Student: The target is a tRNA nuclease CdiA C-terminal domain-containing protein from an unclassified Microcoleus, possibly just one domain of it.

Target sequence: MYSRTPDAEIDGEISEFKELTKSTKNIRYRLQEGISRAKNQGAAAVIIHINRDSYEFWKINDGIRKAFYSDERQLIQNIILVFNSEEVQQITREEWENGRRF

Starting antibody Fv, numbered sequentially along each chain: VH: QVQLVQSGAEVKKPGASVKVSCKASGYTFTDHDINWVRQAPGQGLEWMGWIDPDSDDTNYAQKVQGRVTMTADTSTSTAYMDLRSLRSDDTAVYYCARFLVIKNRDTVGSGPVWGQGTTVTVSS VL: DIVMTQTPLSLSVTPGQPASISCKSSQSLLLINGNNELYWYLQKPGQPPQLLIYEASNRFSGVPDRFSGSGSGTDFTLKISRVEAEDVGIYYCMQDFDENPTFGQGTKVEIK

Computed backbone of the complex, before any changes:
């Protein structure tokens, strides 16, 4: 059994990087905008670096929900969170549509 | 010391409005939502809504939707809850609260804080 | 909205005896990271609520080890191994899974 990594390997696909810092305002809408922009640039995955002291997963999920609402064709298939510890969490679109959340 | 300090008790007649203030100190006000929770005499806790002082986004419980406005003044680090068209069943203690914030999975970043409560009595 | 149902709604406990409170949610509170967004509060008479347990099973700072939380998904339990006079009050479970936090009805714990 090979070792499983927490993120999807995205060979040949465009991945968009987005960072949330302490100075990031309105993180729900900033996430929505960032994911939507990545979709418009042809990305199927969005990597979000959580670089702030205070965050709540439901706010991250709310930004994703808003972005997915406007992504009717389901072009974004993966959201990947990377923390300052280099811990990685990932959710697929299928998992999301089945009610899973970060 | 992290604190939420609320305005004093109010007595109102049905049909009036009340505005409760909640002044935050000891933390960066825009980093955390302020939740409003009320408790009628002898009853349980009822969440009313939250405001995000960073974005001014709000979310209101269905029961009070259309009658409540929550605002934040970042220059004074103060949140407000304005409840209109008061009824006798709005008689309650109103709390503002900052809920617990989790960092990096199970690591607690910021502890919960509750205001002391504001008694609002609505009677004819 | 996620409905939180507590049982029992009232407990009368002999000092030193255990107590157990159930909380059931109308949908799963489990995140993909393995944590549940379920919280237990105690409201002592005349006081605001105070946090006891976060994410179903973790004691908050300063909470005595006689308090423990367990459960996952939709079924959660708070246990007090030996009830003391200072434990009197109303216990609430709360979910913070989505943008609409909700509380259980509360469980009043009294000393008999």

Tutor: Every statement about binding comes from a prediction, and the structures too are computed rather than measured.

Student: The first candidate makes the heavy-chain swaps H:D33V, H:D54W and H:K103R. What happens?

Tutor: Predicted binding is weaker. In the starting design, H:D33 forms a salt bridge with the target's K59, H:D54 lies against K25 and hydrogen-bonds to the N26 backbone, and H:K103 rests on D53. The candidate cannot be placed reliably, so its contacts are unknown. Removing acids beside target lysines may be costly.

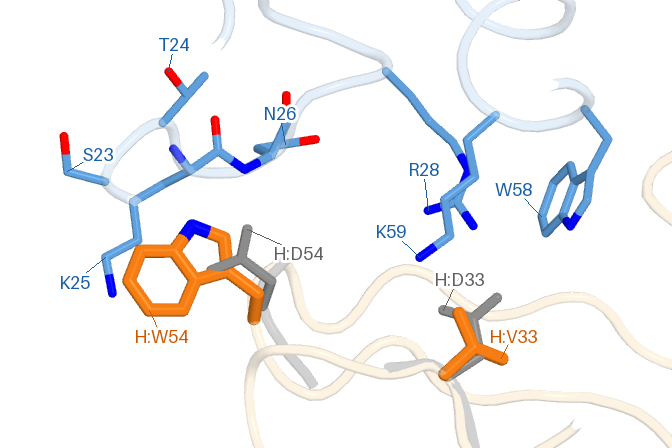
H:D54W and H:D33V, overlaid on the earlier pose near target K25, N26, R28 and K59, with old side chains gray, new ones orange and target residues blue. Dashes in these pictures mark polar contacts in a single prediction; the text goes by what most predictions agree on, which may be fewer bonds.

Student: What about H:D33S and H:R105S, with L:I32Y in the light chain?

Tutor: The predicted effect is probably negative, and the pose is uncertain. Serine cannot keep the salt bridge to K59, while H:R105 has no steady contact to lose. L:I32, in CDR-L1, nestles against the target's I91, R100, R101 and F102, where tyrosine may be too bulky.

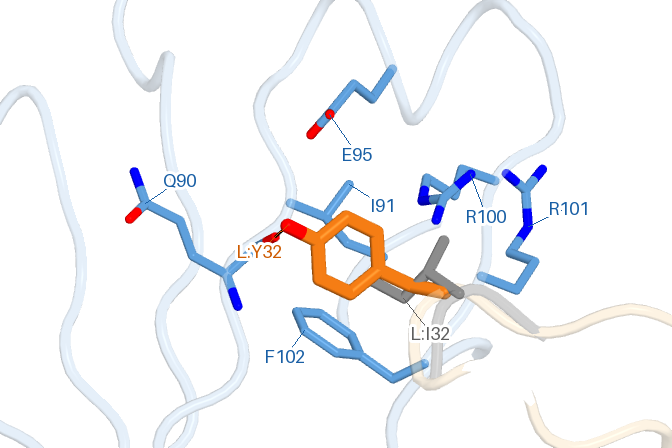
L:I32Y beside target I91, R100, R101 and F102.

Student: And H:D33E with L:I32S?

Tutor: Computed binding goes down, with no dependable pose. Glutamate keeps the charge but reaches farther, near the target's acidic E56 as well as K59. Serine could retain L:I32's backbone hydrogen bond with R101, but offers little nonpolar surface. Either swap could be responsible.

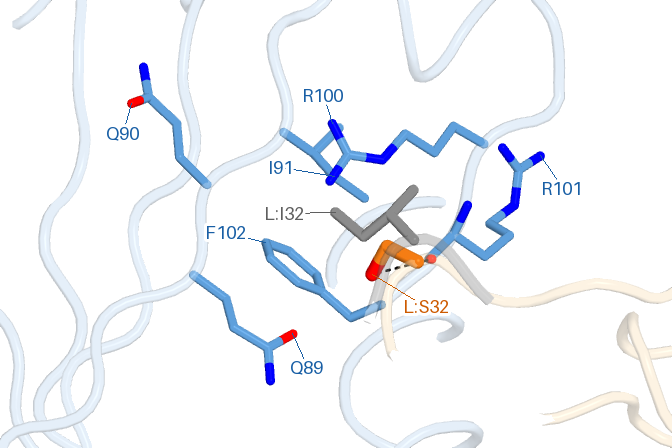
L:I32S near target I91, R100, R101 and F102.

Student: How do H:D52E and L:I32F fare?

Tutor: They give weaker predicted binding. H:D52, in CDR-H2, makes salt bridges to the target's R28 and K59, which a longer acid might reach less well. Phenylalanine puts a rigid ring where branched isoleucine fits. Without a trustworthy pose, both explanations are guesses.

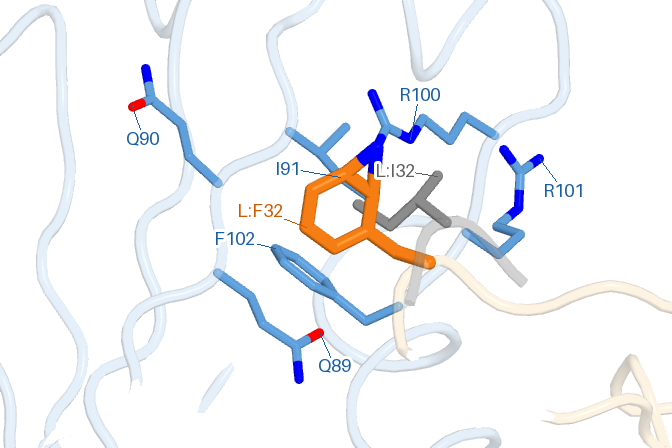
L:I32F with target I91, R100, R101 and F102.

Student: What does L:E99L do alone?

Tutor: Predicted binding is stronger, making this the best design so far. The CDR-L3 glutamate lies against the target's W58 but close to D62, another negative charge. Leucine rests against D62 instead, so relief of repulsion is a likely reason. Elsewhere, L:D98 gains a salt bridge to R101, and H:N104 settles against Y55.

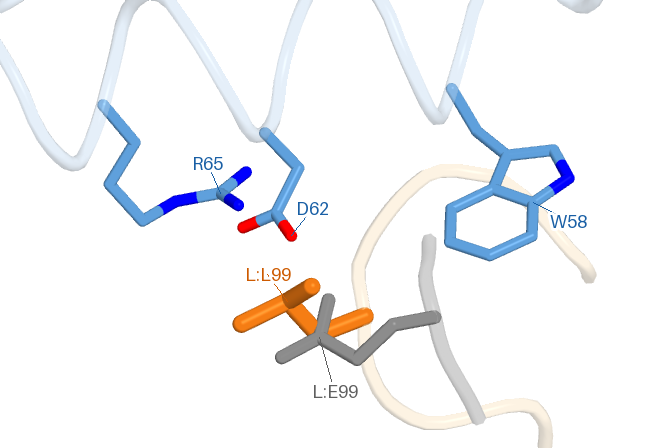
L:E99L beside target W58, D62 and R65.

Student: Building on that, what about H:R105L and L:L99E?

Tutor: The predicted effect is negative. H:R105 now has a salt bridge to the target's E87, which leucine cannot make. The other swap restores the acid that sat near D62. Both changes plausibly hurt, though the new pose is unresolved.

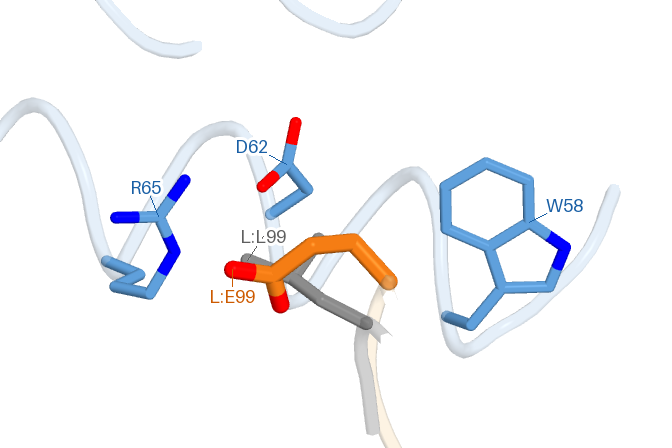
L:L99E near target W58, D62 and R65.

Student: Next come H:S55D, H:V101M and H:R105T.

Tutor: Computed binding goes down. In the best design so far, H:S55 only grazes the target's N26, and H:V101 only grazes E56. The clearest sacrifice is H:R105's salt bridge to E87, but with three swaps and no reliable placement, none can be singled out.

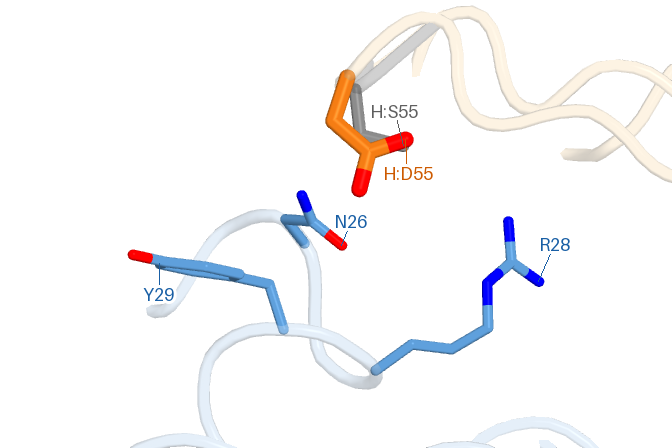
H:S55D overlaid on the earlier pose, near target N26, R28 and Y29.

Student: What if H:R105P comes with L:L99N?

Tutor: Predicted binding is weaker. Proline merely brushes the target's E87, losing the salt bridge, and may constrain CDR-H3. Asparagine lies against W58, whereas leucine lies against D62. This candidate avoids an acid at L:99, so the lost bridge or leucine's lost nonpolar surface may be what matters.

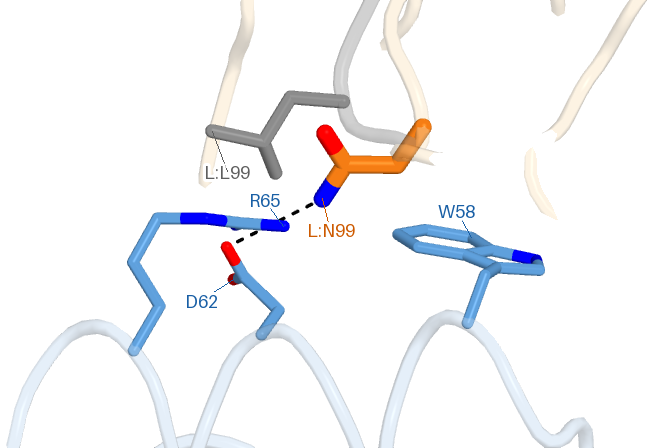
L:L99N with target W58, D62 and R65.

Student: How about H:D33M and L:L31F?

Tutor: Computed binding drops sharply, and the pose is unclear. In the best design so far, H:D33 pairs with the target's R28, a salt bridge methionine cannot form. L:L31 sits against R101 and F102, where a larger ring may not fit.

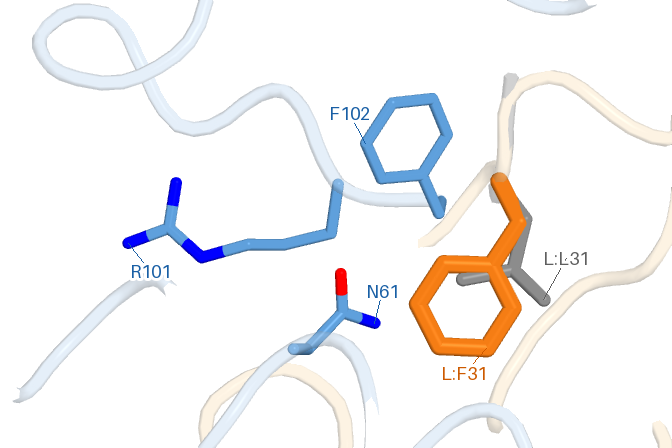
L:L31F near target N61, R101 and F102.

Student: And H:D54N with H:K103D?

Tutor: The predicted effect is negative. H:D54 has just a light touch on the target's N26, as does H:K103 on S54 and Y55. One swap removes a charge and the other reverses one, but these faint contacts don't explain the result, and the new ones are uncertain.

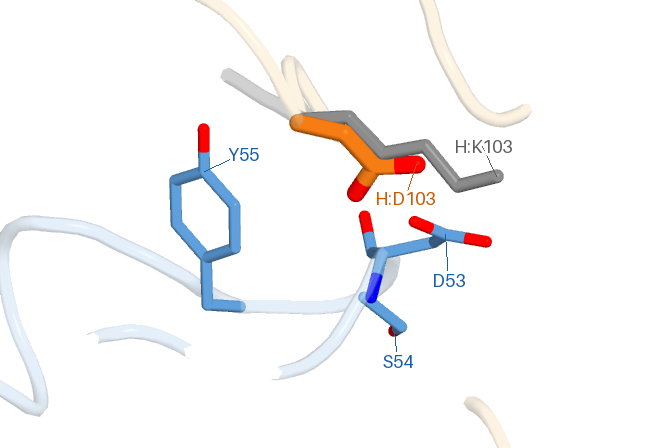
H:K103D beside target D53, S54 and Y55.

Student: What comes of H:D57P and H:K103Y?

Tutor: Predicted binding is much weaker, with no credible placement. H:D57 sits near the target's acidic D62 but also forms a salt bridge to K66. Proline gives that up and may distort CDR-H2, while tyrosine brings a broad ring to the slight contact with S54 and Y55.

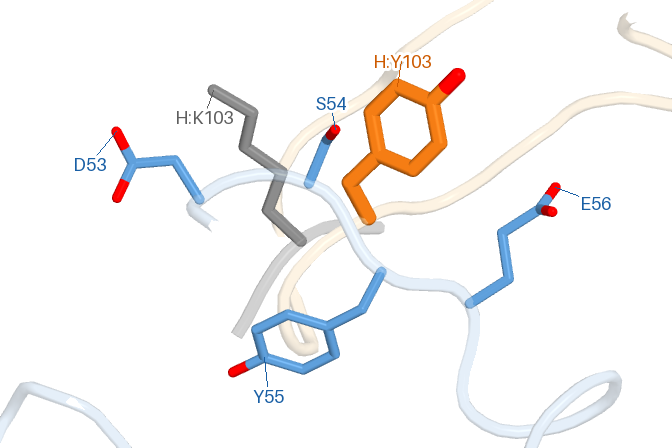
H:K103Y near target D53, S54, Y55 and E56.

Student: Now H:D31P, L:I32P and L:L99Q?

Tutor: The predicted effect is strongly negative. H:D31 only skims the target's K59, but L:I32 has a backbone hydrogen bond with R101. Proline lacks an amide hydrogen and restricts the backbone, so it could upset that arrangement. Glutamine also replaces the leucine against D62. The pose is too doubtful to separate these effects.

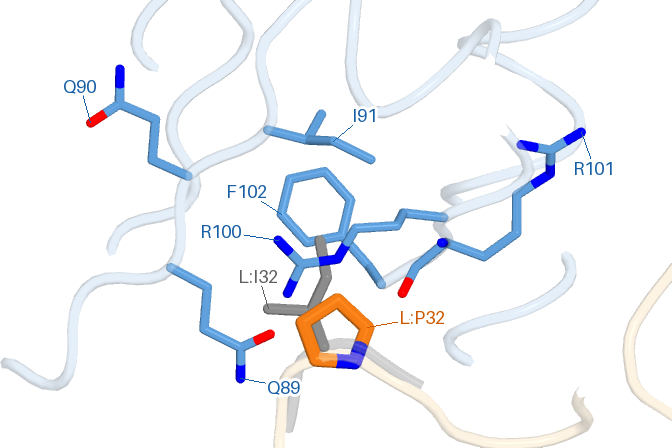
L:I32P overlaid on the earlier pose, beside target I91, R100, R101 and F102.

Student: What about H:D52R with L:L31I?

Tutor: Computed binding goes down a long way, without a convincing pose. H:D52 lies against the target's R28 in a salt bridge, so arginine would probably turn attraction into repulsion. Isoleucine also moves the branch point of the side chain touching R101 and F102, a subtler change.

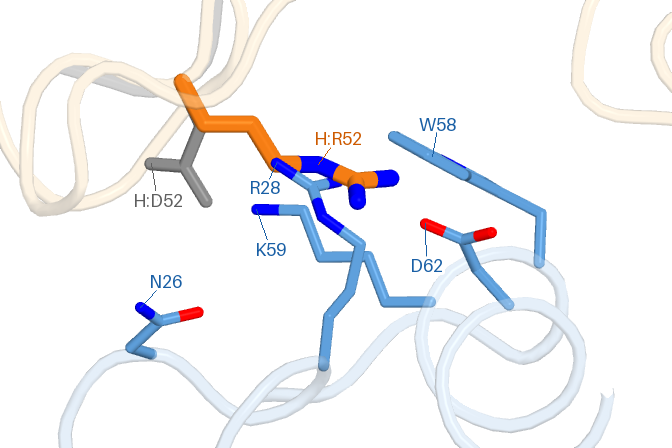
H:D52R overlaid on the earlier pose, near target R28, W58, K59 and D62.

Student: And H:D57G, L:I32L and L:D98E?

Tutor: Predicted binding is far weaker. Glycine cannot keep the salt bridge to the target's K66. The other swaps preserve chemistry but alter shape, where L:I32 meets I91 and R100 through F102, and where L:D98 pairs with R101. Shape may matter there, though this candidate's contacts cannot be established.

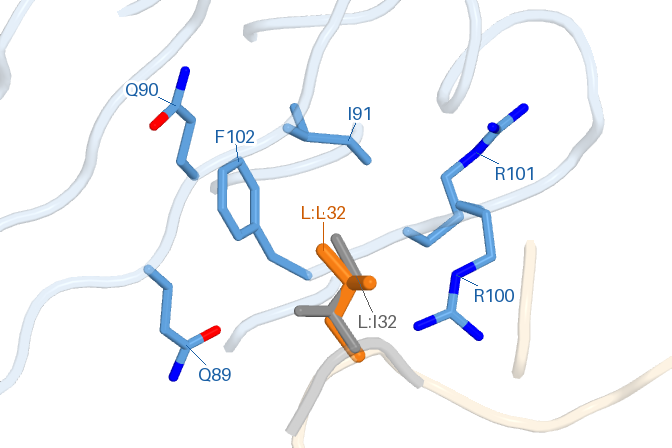
L:I32L with target I91, R100, R101 and F102.

Student: What happens with H:W50H, H:S55D and H:N104D?

Tutor: Computed binding goes up, and this becomes the best design so far. The pose shifts. Tryptophan at H:50 lies against the target's R28, whereas the smaller histidine meets W58. H:D55 turns serine's faint touch into a hydrogen bond to the N26 backbone, contact with K25 and a salt bridge to K59. H:D104 goes beyond asparagine's contact with Y55, hydrogen-bonding to Y55, S85 and Q89 and touching F83, despite the like charge of nearby E87.

Meanwhile, H:D33 gains contact with E56 and a hydrogen bond to W58. It and H:D52 lose their salt bridges to R28, and H:D57 loses its bridge to K66. The credit belongs to the set, since H:S55D also appears in an earlier candidate with weaker predicted binding.

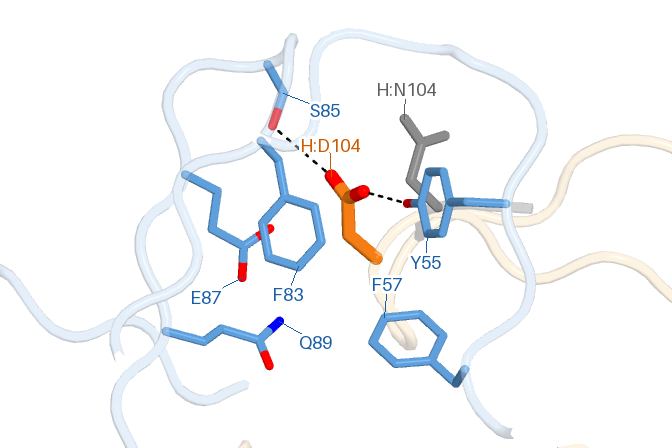
H:N104D among target Y55, F83, S85, E87 and Q89.

Student: From there, what do H:I102V and L:N36S do?

Tutor: The predicted effect is positive, so both join the best design so far. H:I102 just brushes the target's F57, valine makes no steady contact, and neither residue at L:36 makes one. Elsewhere, H:D106 is no longer near the like-charged E87, and L:I32 loses its packing against R101. Eased repulsion might help, but the swapped residues' own contacts don't explain the gain.

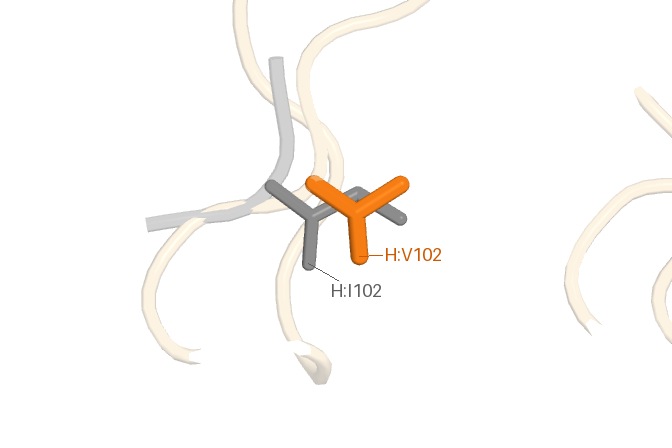
H:I102V, with no target residue close enough to be drawn.

Student: What about H:D33Q alone?

Tutor: Predicted binding is much weaker. Like aspartate, glutamine touches the target's E56 and hydrogen-bonds to W58, and it removes the like-charge pairing with E56. Elsewhere, H:K103 gains a hydrogen bond to the D53 backbone, L:L31 gains contact with R101, and H:R105 loses contact with F102. These changes don't readily explain so large a drop. Aspartate's short reach and its charge may be needed together.

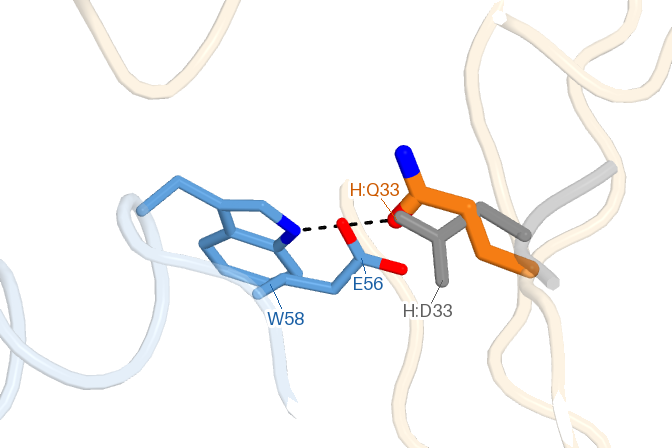
H:D33Q beside target E56 and W58.

Student: Which design is best overall?

Tutor: The one carrying L:E99L, H:W50H, H:S55D, H:N104D, H:I102V and L:N36S. Its predicted binding is far stronger than the starting design's, with moderate confidence in the modelled interface.

Final sequence: VH: QVQLVQSGAEVKKPGASVKVSCKASGYTFTDHDINWVRQAPGQGLEWMGHIDPDDDDTNYAQKVQGRVTMTADTSTSTAYMDLRSLRSDDTAVYYCARFLVVKDRDTVGSGPVWGQGTTVTVSS VL: DIVMTQTPLSLSVTPGQPASISCKSSQSLLLINGNSELYWYLQKPGQPPQLLIYEASNRFSGVPDRFSGSGSGTDFTLKISRVEAEDVGIYYCMQDFDLNPTFGQGTKVEIK

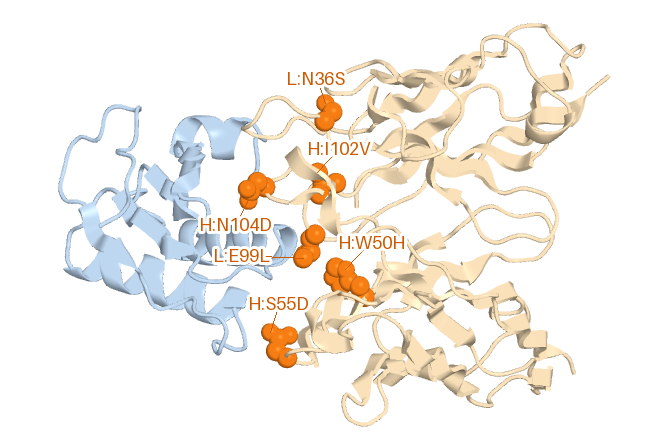
The whole final complex, with the target pale blue, the binder pale orange and side chains that differ from the start as orange spheres.

Student: So what does this target want from a binder?

Tutor: The predictions favor short acids in CDR-H2 facing its basic residues. In the final model, H:D52 and H:D55 pair with K59, H:D54 with K25 and R52, and H:D57 with R28. The target's W58 is surrounded by H:H50, H:N59 and L:L99, and hydrogen-bonds with H:D33. In CDR-H3, H:D104 supplies hydrogen bonds to Y55 and Q89, while the long H:R105 side chain lies against F57 and F102.

In the light chain, they favor branched, nonpolar L:I32 against I91, R100 and F102, with its backbone bonded to R101. L:L31 bonds to R100 through its backbone, and acidic L:D98 pairs with R65 and R101.

They argue against an acid at L:99 near D62 and against replacing H:D33, even with glutamine. They also discourage a positive charge at H:52, replacing L:I32 or H:R105, and putting prolines in the contact loops, though those lessons are less certain because they come from combined swaps.